Computed mutations in an antibody Fv against a putative methyltransferase from Sandaracinus amylolyticus

Target sequence: MAKPRARDPEETPPFERVQALVKRIPRGRVATYGQLSRMIDGRLTPVGVGWAIRAASDAIPWQRVVGAKGRISTEREHPGLQREMLESEGVRFDDEGRVDLERHGWEPSVR

Starting Fv, numbered sequentially along each chain: VH: QVKLVQSGAEVKKPGASVKVSCKASGYTFTSYNMAWVRQAPGQGLEWIGEIAPRYGFTNYAQKFQGRATMTADTSTSTVYMELSSLRSEDTAVYYCARVDFALAVFDVWGQGTTVTVSS VL: DIQMTQSPSSLSASVGDRVTITCQASQDDDTVLNWYQQKPGKAPKLLIYYTYKLHSGVPSRFSGSGSGTDYTFTISSLQPEDIATYYCQQVSIFSSTFGGGTKVEIK

Modelled complex:
Amino acid sequence: MAKPRARDPEETPPFERVQALVKRIPRGRVATYGQLSRMIDGRLTPVGVGWAIRAASDAIPWQRVVGAKGRISTEREHPGLQREMLESEGVRFDDEGRVDLERHGWEPSVR
Amino acid sequence: QVKLVQSGAEVKKPGASVKVSCKASGYTFTSYNMAWVRQAPGQGLEWIGEIAPRYGFTNYAQKFQGRATMTADTSTSTVYMELSSLRSEDTAVYYCARVDFALAVFDVWGQGTTVTVSS
Amino acid sequence: DIQMTQSPSSLSASVGDRVTITCQASQDDDTVLNWYQQKPGKAPKLLIYYTYKLHSGVPSRFSGSGSGTDYTFTISSLQPEDIATYYCQQVSIFSSTFGGGTKVEIK
């Protein structure tokens, strides 16, 4: 899988590429931060993906991005909000409060 | 050369506030985040929080939420960290560190600022 | 709120010995794990990032490995200049946590 690469001080992070991918996640589906990192060949770590999403949160479906194993990642800042938004899209949560990634995981087409 | 220069040592009484500065040079200030980490005498490193100067976004450790406030001034390439309601256990060396958020590393550190809280 | 358990808290070894330090995270998340060296009176210095990658200028006797919740830092042949305290660091989307540190001394 893609590895994060050393950052050239003059190179800007590929935030726009992550943001474009997030816009493609369908309603009722989710992607993980790690999945998005791999889709851009590790140009950002999963942590860097999180910063890219936060930078455009008012313009992209940020609620469709979750942590490893379906963990809700925004509870500290917005208790219950991400889950509420995802449930309104038909997403199911298990008894531990995680999204079922087998059911709701985004599988983008390869073209 | 990338460099972070912090403000000088502070002595404070319990209940006061302290504001430490960290001036960056040698790189594009808004292309990196800045973290604050403290170290009490004889103790380990403790992350306080992080700010993204480009956007003004912040993250704080739960322990410091409500007491620590970070700001950035892009015109002077300076980050500030203010800690309020000081106690003796806040006595520590306070470091700023540049964060390469693409790699999630703290790659350049300031020299540290000693804050002493005593009655 | 991820906890990092670093072991041991201190150790003594002879020049040339292999030294191993471990860190365990309280949960496996989309995180990055780094290692820092700190000498007395100095700021920490990045040694290893993303579990195993050496930062520029770091000698090859330093290495890292691990996955999930369990991570290992190794000095293959301890040198006198390696006397320091070593810290692991987990970085997550919204926070970071350092391990408690390991003080390494020469016998």

All structures and effects described here were predicted, and none was measured.

The first variant combined heavy A52V (CDR-H2) + light S92I (CDR-L3). Heavy A52 lay against target W51, and light S92 grazed target V47. The variant ranked level with the starting design, which remained the running best. Both larger side chains kept the same partners, suggesting that extra hydrophobic bulk added little here.

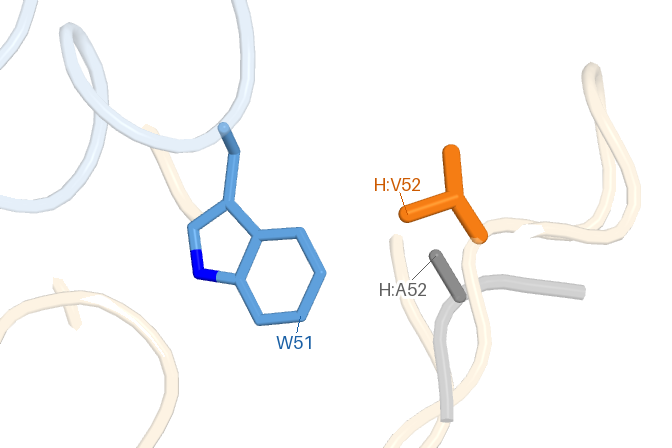
Heavy A52V beside target W51, with the old side chain gray, the new one orange and target residues blue. These views use one predicted model apiece and draw its polar contacts as dashes; the description keeps to bonds found in a majority of the models.

Light V32N + K53W changed a CDR-L1 valine resting on target T45 and a CDR-L2 lysine without a steady partner. Computed binding was essentially unchanged, and neither mutation was kept. Light N32 only brushed target T45 and V47, while light W53 reached target K3, a peripheral contact that may be worth little.

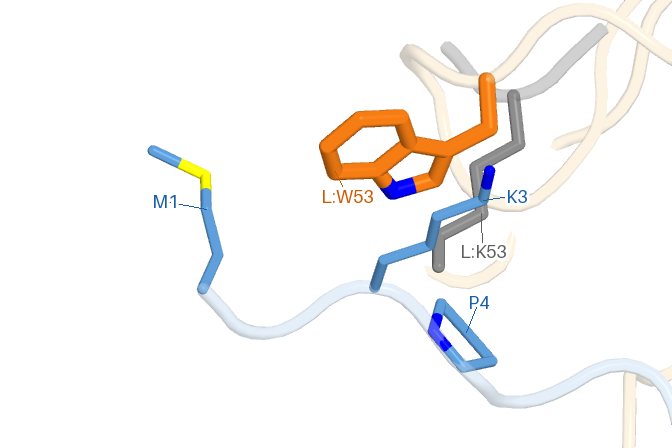
Light K53W with target M1, K3 and P4.

Heavy N33R + F101K came next. In CDR-H1, N33 skimmed target W51; in CDR-H3, F101 lay against target P13 and F15 and shared a backbone hydrogen bond with target G48. The pair was predicted to destabilize the complex and was dropped. Heavy R33 met target W51, but heavy K101 retained only target F15. The lost contacts, or two added cations near an arginine-rich surface, may have been responsible.

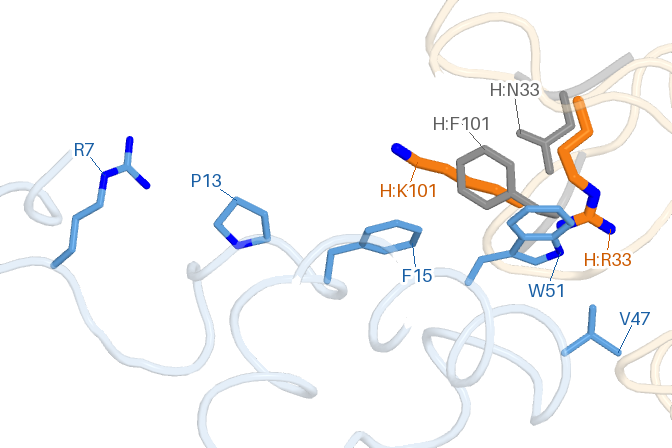
Heavy F101K + N33R with target R7, P13, F15, V47 and W51.

The fourth variant carried heavy F57N + D100N and light D29F + I93P. Heavy F57 (CDR-H2) covered target W51, R54 and A55, and light I93 (CDR-L3) touched target Y33. Heavy D100 (CDR-H3) and light D29 (CDR-L1) formed salt bridges with target R7 and R71, respectively. This combination ranked lower than the running best. Light P93 added target P46 and V47, but heavy N57 kept only target W51, both salt bridges disappeared, and heavy N59 lost its hydrogen bond to target R54. No single loss could be assigned the blame.

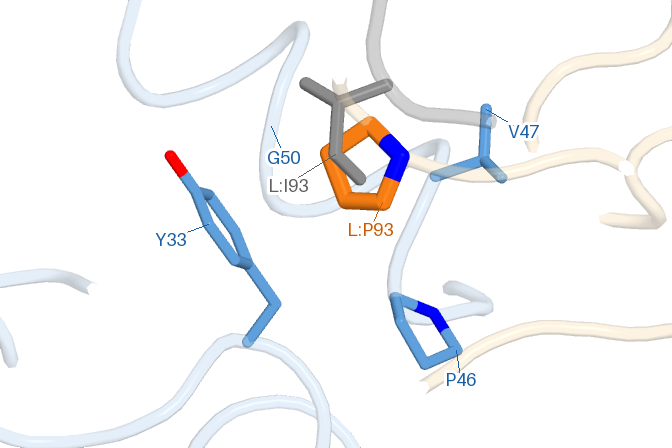
Light I93P with target Y33, P46, V47 and G50.

Heavy S31D (CDR-H1) + T58S (CDR-H2) altered residues whose backbones hydrogen-bonded to target R7 and R54, respectively. The change was computed to be neutral and was not retained. Heavy D31 found no lasting partner and heavy S58 only grazed target R54, so those bonds seemed dispensable, or were offset by a new one from light D30 to the backbone of target G34.

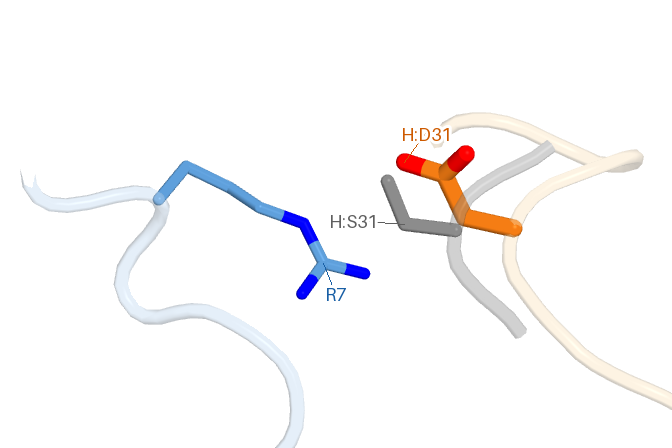
Heavy S31D with target R7.

In CDR-H2, heavy A52N + Y55G replaced the alanine against target W51 and a tyrosine lying on target F15 and A55. The ranking hardly moved, leaving the running best in place. Heavy N52 still met target W51, while heavy G55 made no steady contact. The tyrosine ring apparently contributed less than its contacts implied.

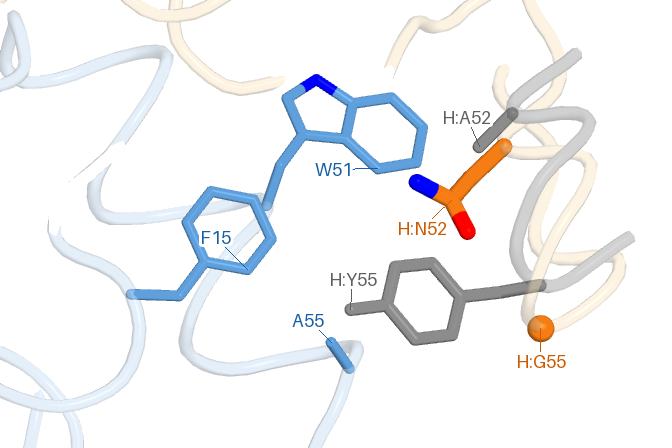
Heavy A52N + Y55G with target F15, W51 and A55.

Heavy E50S (CDR-H2) + L103F (CDR-H3) changed side chains resting on target W51 and P4, respectively. Computed binding stayed about the same, and the pair was set aside. Heavy S50 lost contact, and heavy F103 took over the place on target P4. A glutamate offers an indole ring little hydrophobic surface, which may explain why it was not missed.

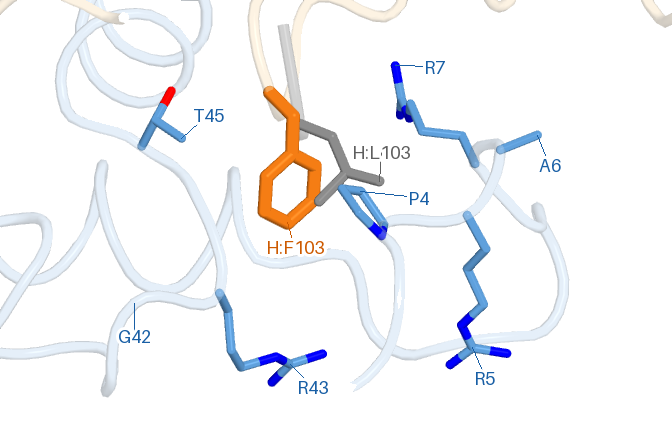
Heavy L103F near target P4, R7, R43 and T45.

Heavy A52L + light Y49F involved the alanine beside target W51 and a framework tyrosine without a stable target contact. This variant ranked alongside the running best and did not replace it. Heavy L52 touched target W51 as heavy F57 lost that contact, and light F49 brushed target P4. The leucine may merely have traded one contact for another.

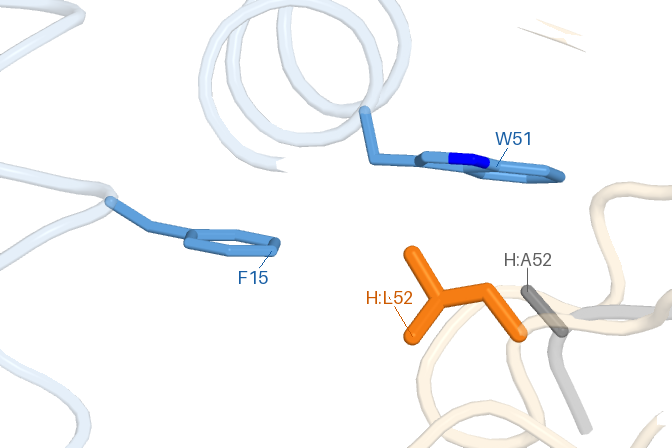
Heavy A52L with target F15 and W51.

Heavy Y55N + F101W + A104V was combined with light S92N. Heavy Y55 and F101 both touched target F15, the latter also engaging target P13 and G48. Heavy A104 (CDR-H3) rested on target V47, which light S92 grazed. Computed binding went down, and the set was discarded. Heavy W101 met target F15 and L44 without the backbone bond, heavy V104 added target T45, and both asparagines made only glancing contacts. Heavy F57 lost target W51, and heavy N59 its bond to target R54. Added bulk in CDR-H3 may have disturbed the neighboring loop's fit.

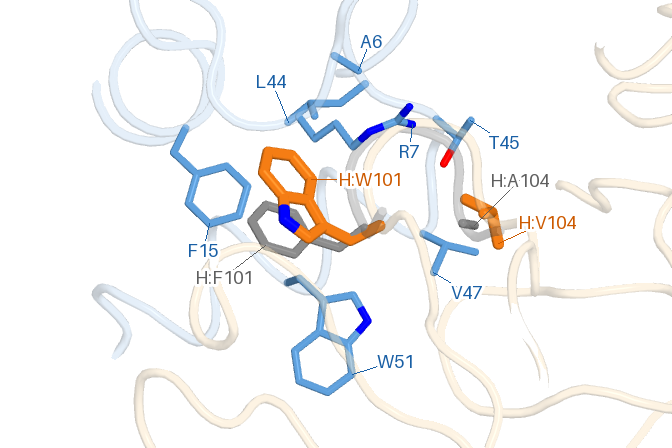
Heavy F101W + A104V near target F15, L44, T45, V47 and W51.

The tenth variant joined heavy T58W with light Q27E + D30T + K53Y. Heavy T58 bonded through its backbone to target R54. In CDR-L1, Q27 skimmed target R71, while D30 touched target Y33, P46 and A68 and hydrogen-bonded to the A68 backbone; light K53 was unengaged. The net effect was computed to be negligible, and nothing was carried forward. Heavy W58 and light E27 only brushed their arginines, and light T30 lost contact. New packing of light Y53 on target P4, light D29 on target R71 and light V32 on target V47 may have compensated.

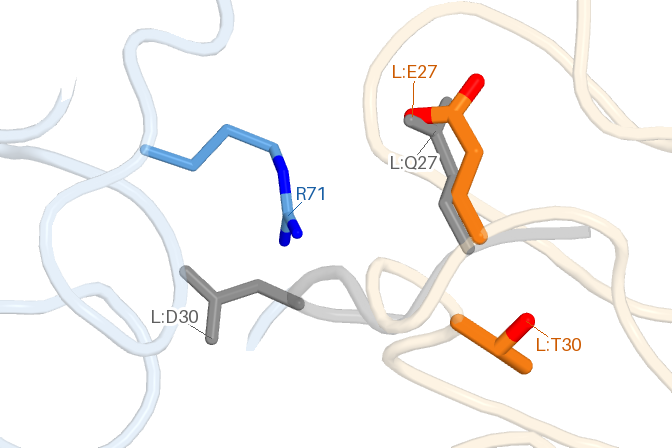
Light D30T + Q27E near target R71, with the old binder laid onto the new pose.

Heavy F101R + light F94Y replaced the CDR-H3 ring on target P13 and F15 and a CDR-L3 ring on target S73 and T74. The pair was predicted to stabilize the complex and became the running best. Heavy R101 lay against target W51, where a cation-aromatic interaction is plausible. Light Y94 touched target S73 and R76 and hydrogen-bonded to target E77 and the S73 backbone. Its hydroxyl probably suited this polar loop, although neither mutation was tested alone.

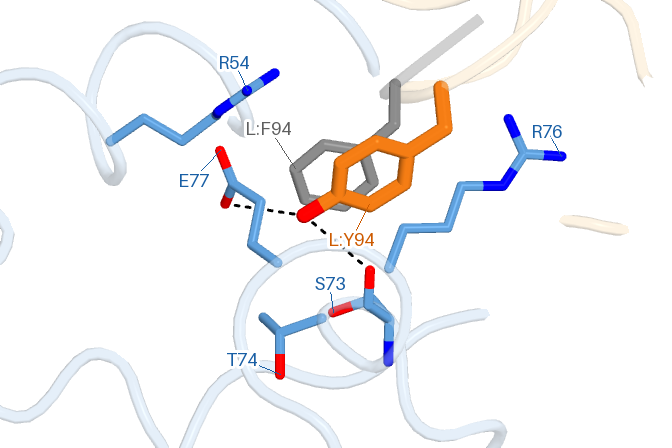
Light F94Y with target R54, S73, T74, R76 and E77.

On that background, heavy S31D + light D30M changed a serine now lacking steady contact and an aspartate that touched target G34 and A68 and bonded to the A68 backbone. Computed binding went up, making this the running best. Light M30 settled on target Y33 and P46, a hydrophobic patch suited to methionine, while heavy D31 stayed unengaged. The pose also shifted: heavy V99 gained target W51, heavy N33, A52 and Y55 lost it, and heavy N59 regained its bond to target R54. The benefit may have come partly from this rearrangement.

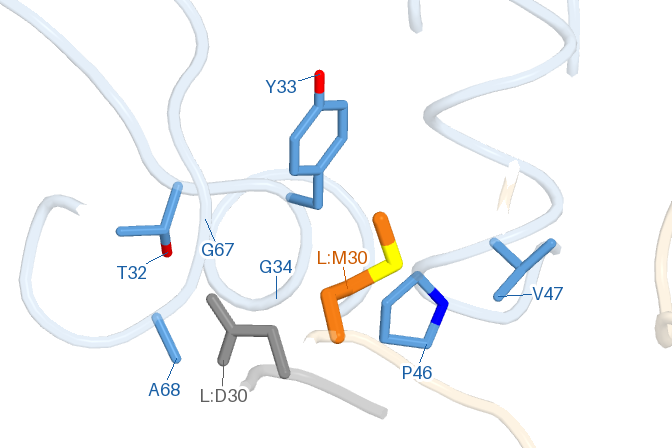
Light D30M near target Y33, G34, P46 and A68.

Heavy D100F + light Q27D changed residues that only grazed target W51 and R71, respectively. The variant ranked far worse and was rejected. Light D27 formed a salt bridge with target R71, but heavy F100 found no partner and heavy L103 lost target P4. These contacts hardly explained so large a drop. Since both variants replacing heavy D100 ranked lower, that aspartate may support the shape of CDR-H3.

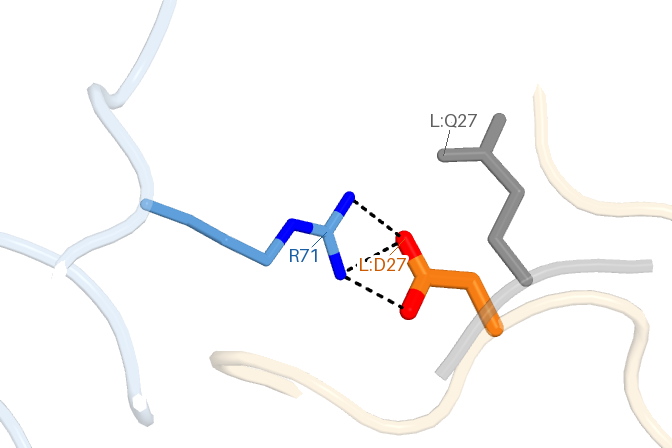
Light Q27D with target R71.

Heavy R101I + light V32D altered the arginine on target F15 and W51 and the valine on target T45 and V47. The ranking was about equal, so the running best stood. Heavy I101 kept both aromatic partners, and light D32 kept its contacts while adding a hydrogen bond to target T45. Packing at heavy 101 thus seemed possible without a positive charge.

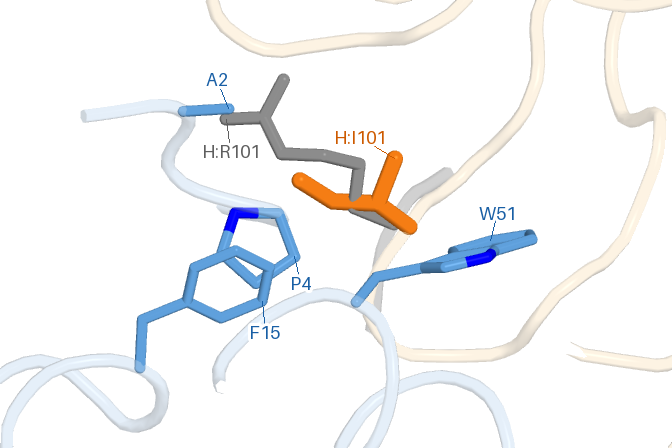
Heavy R101I with target A2, P4, F15 and W51.

Heavy L103F + light V91L (CDR-L3) enlarged side chains resting on target P4 and W51, respectively. The combination was computed to be unfavorable and was not adopted. Heavy F103 moved to target T45, and light L91 remained on target W51. Because heavy L103F had appeared in a neutral variant, crowding by light L91 was a possible cause, though the background had also changed.

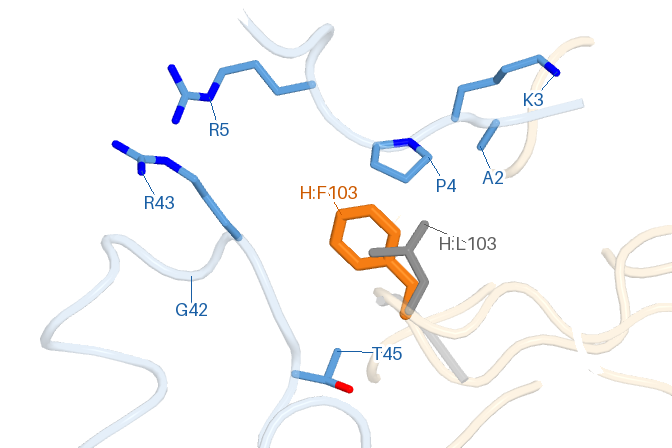
Heavy L103F near target P4, R43 and T45.

Heavy N33L was combined with light D29T + M30D + S96A. Heavy N33 skimmed target W51, light D29 formed a salt bridge with target R71, light M30 lay on target Y33 and P46, and light S96 (CDR-L3) had no steady partner. This variant ranked higher and became the running best. Heavy L33 packed against target W51, as did heavy F57 again. Light T29 touched target A68, and the restored light D30 met target G67, bonded to the A68 backbone and took over the R71 salt bridge. Light A96 remained unengaged. Fuller cover of the tryptophan and a better-placed acid were plausible, but inseparable, contributions.

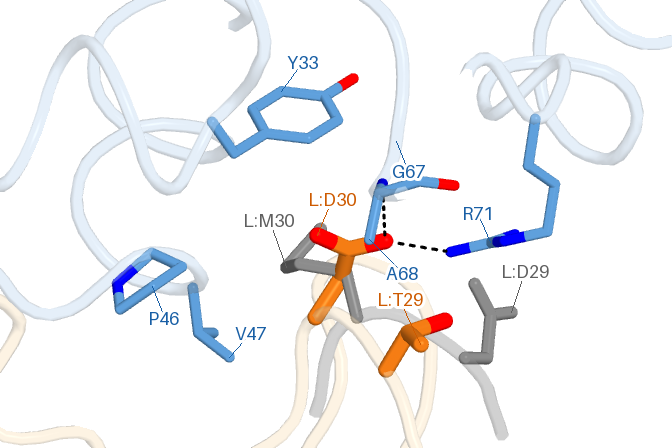
Light M30D + D29T with target Y33, P46, V47, G67, A68 and R71.

That variant was the overall best, ranking far better than the start, with a confidently predicted interface. It carried heavy S31D + N33L + F101R and light D29T + F94Y + S96A, and in its model heavy D31 formed a salt bridge with target R7.

Final Fv: VH: QVKLVQSGAEVKKPGASVKVSCKASGYTFTDYLMAWVRQAPGQGLEWIGEIAPRYGFTNYAQKFQGRATMTADTSTSTVYMELSSLRSEDTAVYYCARVDRALAVFDVWGQGTTVTVSS VL: DIQMTQSPSSLSASVGDRVTITCQASQDTDTVLNWYQQKPGKAPKLLIYYTYKLHSGVPSRFSGSGSGTDYTFTISSLQPEDIATYYCQQVSIYSATFGGGTKVEIK

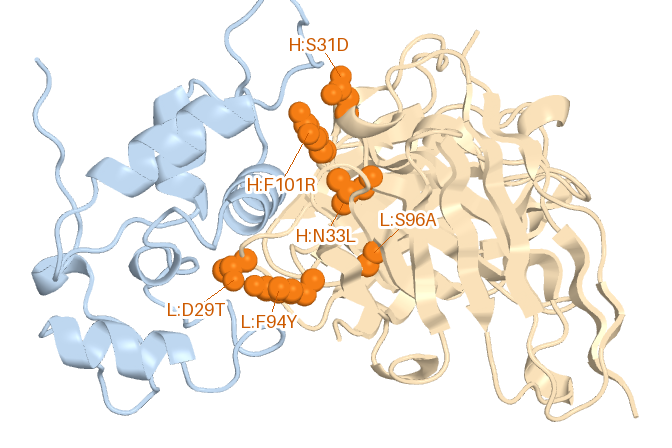
The final complex, with the target pale blue, the binder pale orange and side chains that differ from the start as orange spheres.

Overall, the predictions favored surrounding target W51 with nonpolar surface from heavy L33, F57, V99 and A104 and light V91, with arginine or isoleucine at heavy 101 spanning target F15 and W51. Around this core they favored polar partners: tyrosine at light 94 for target E77, acids at heavy 31 and light 30 for target R7 and R71, heavy N59 for target R54, and the heavy A102 backbone for target T45. Light 30 depended on context, since methionine there also featured in a gain. Changes at heavy 52 and 58 and light 32 and 53 brought no computed benefit. The predictions argued against replacing heavy D100 and, more tentatively, against heavy N33R + F101K, a small polar residue at heavy 57, or extra bulk at heavy 104 and light 91, all of which were tested only in combinations.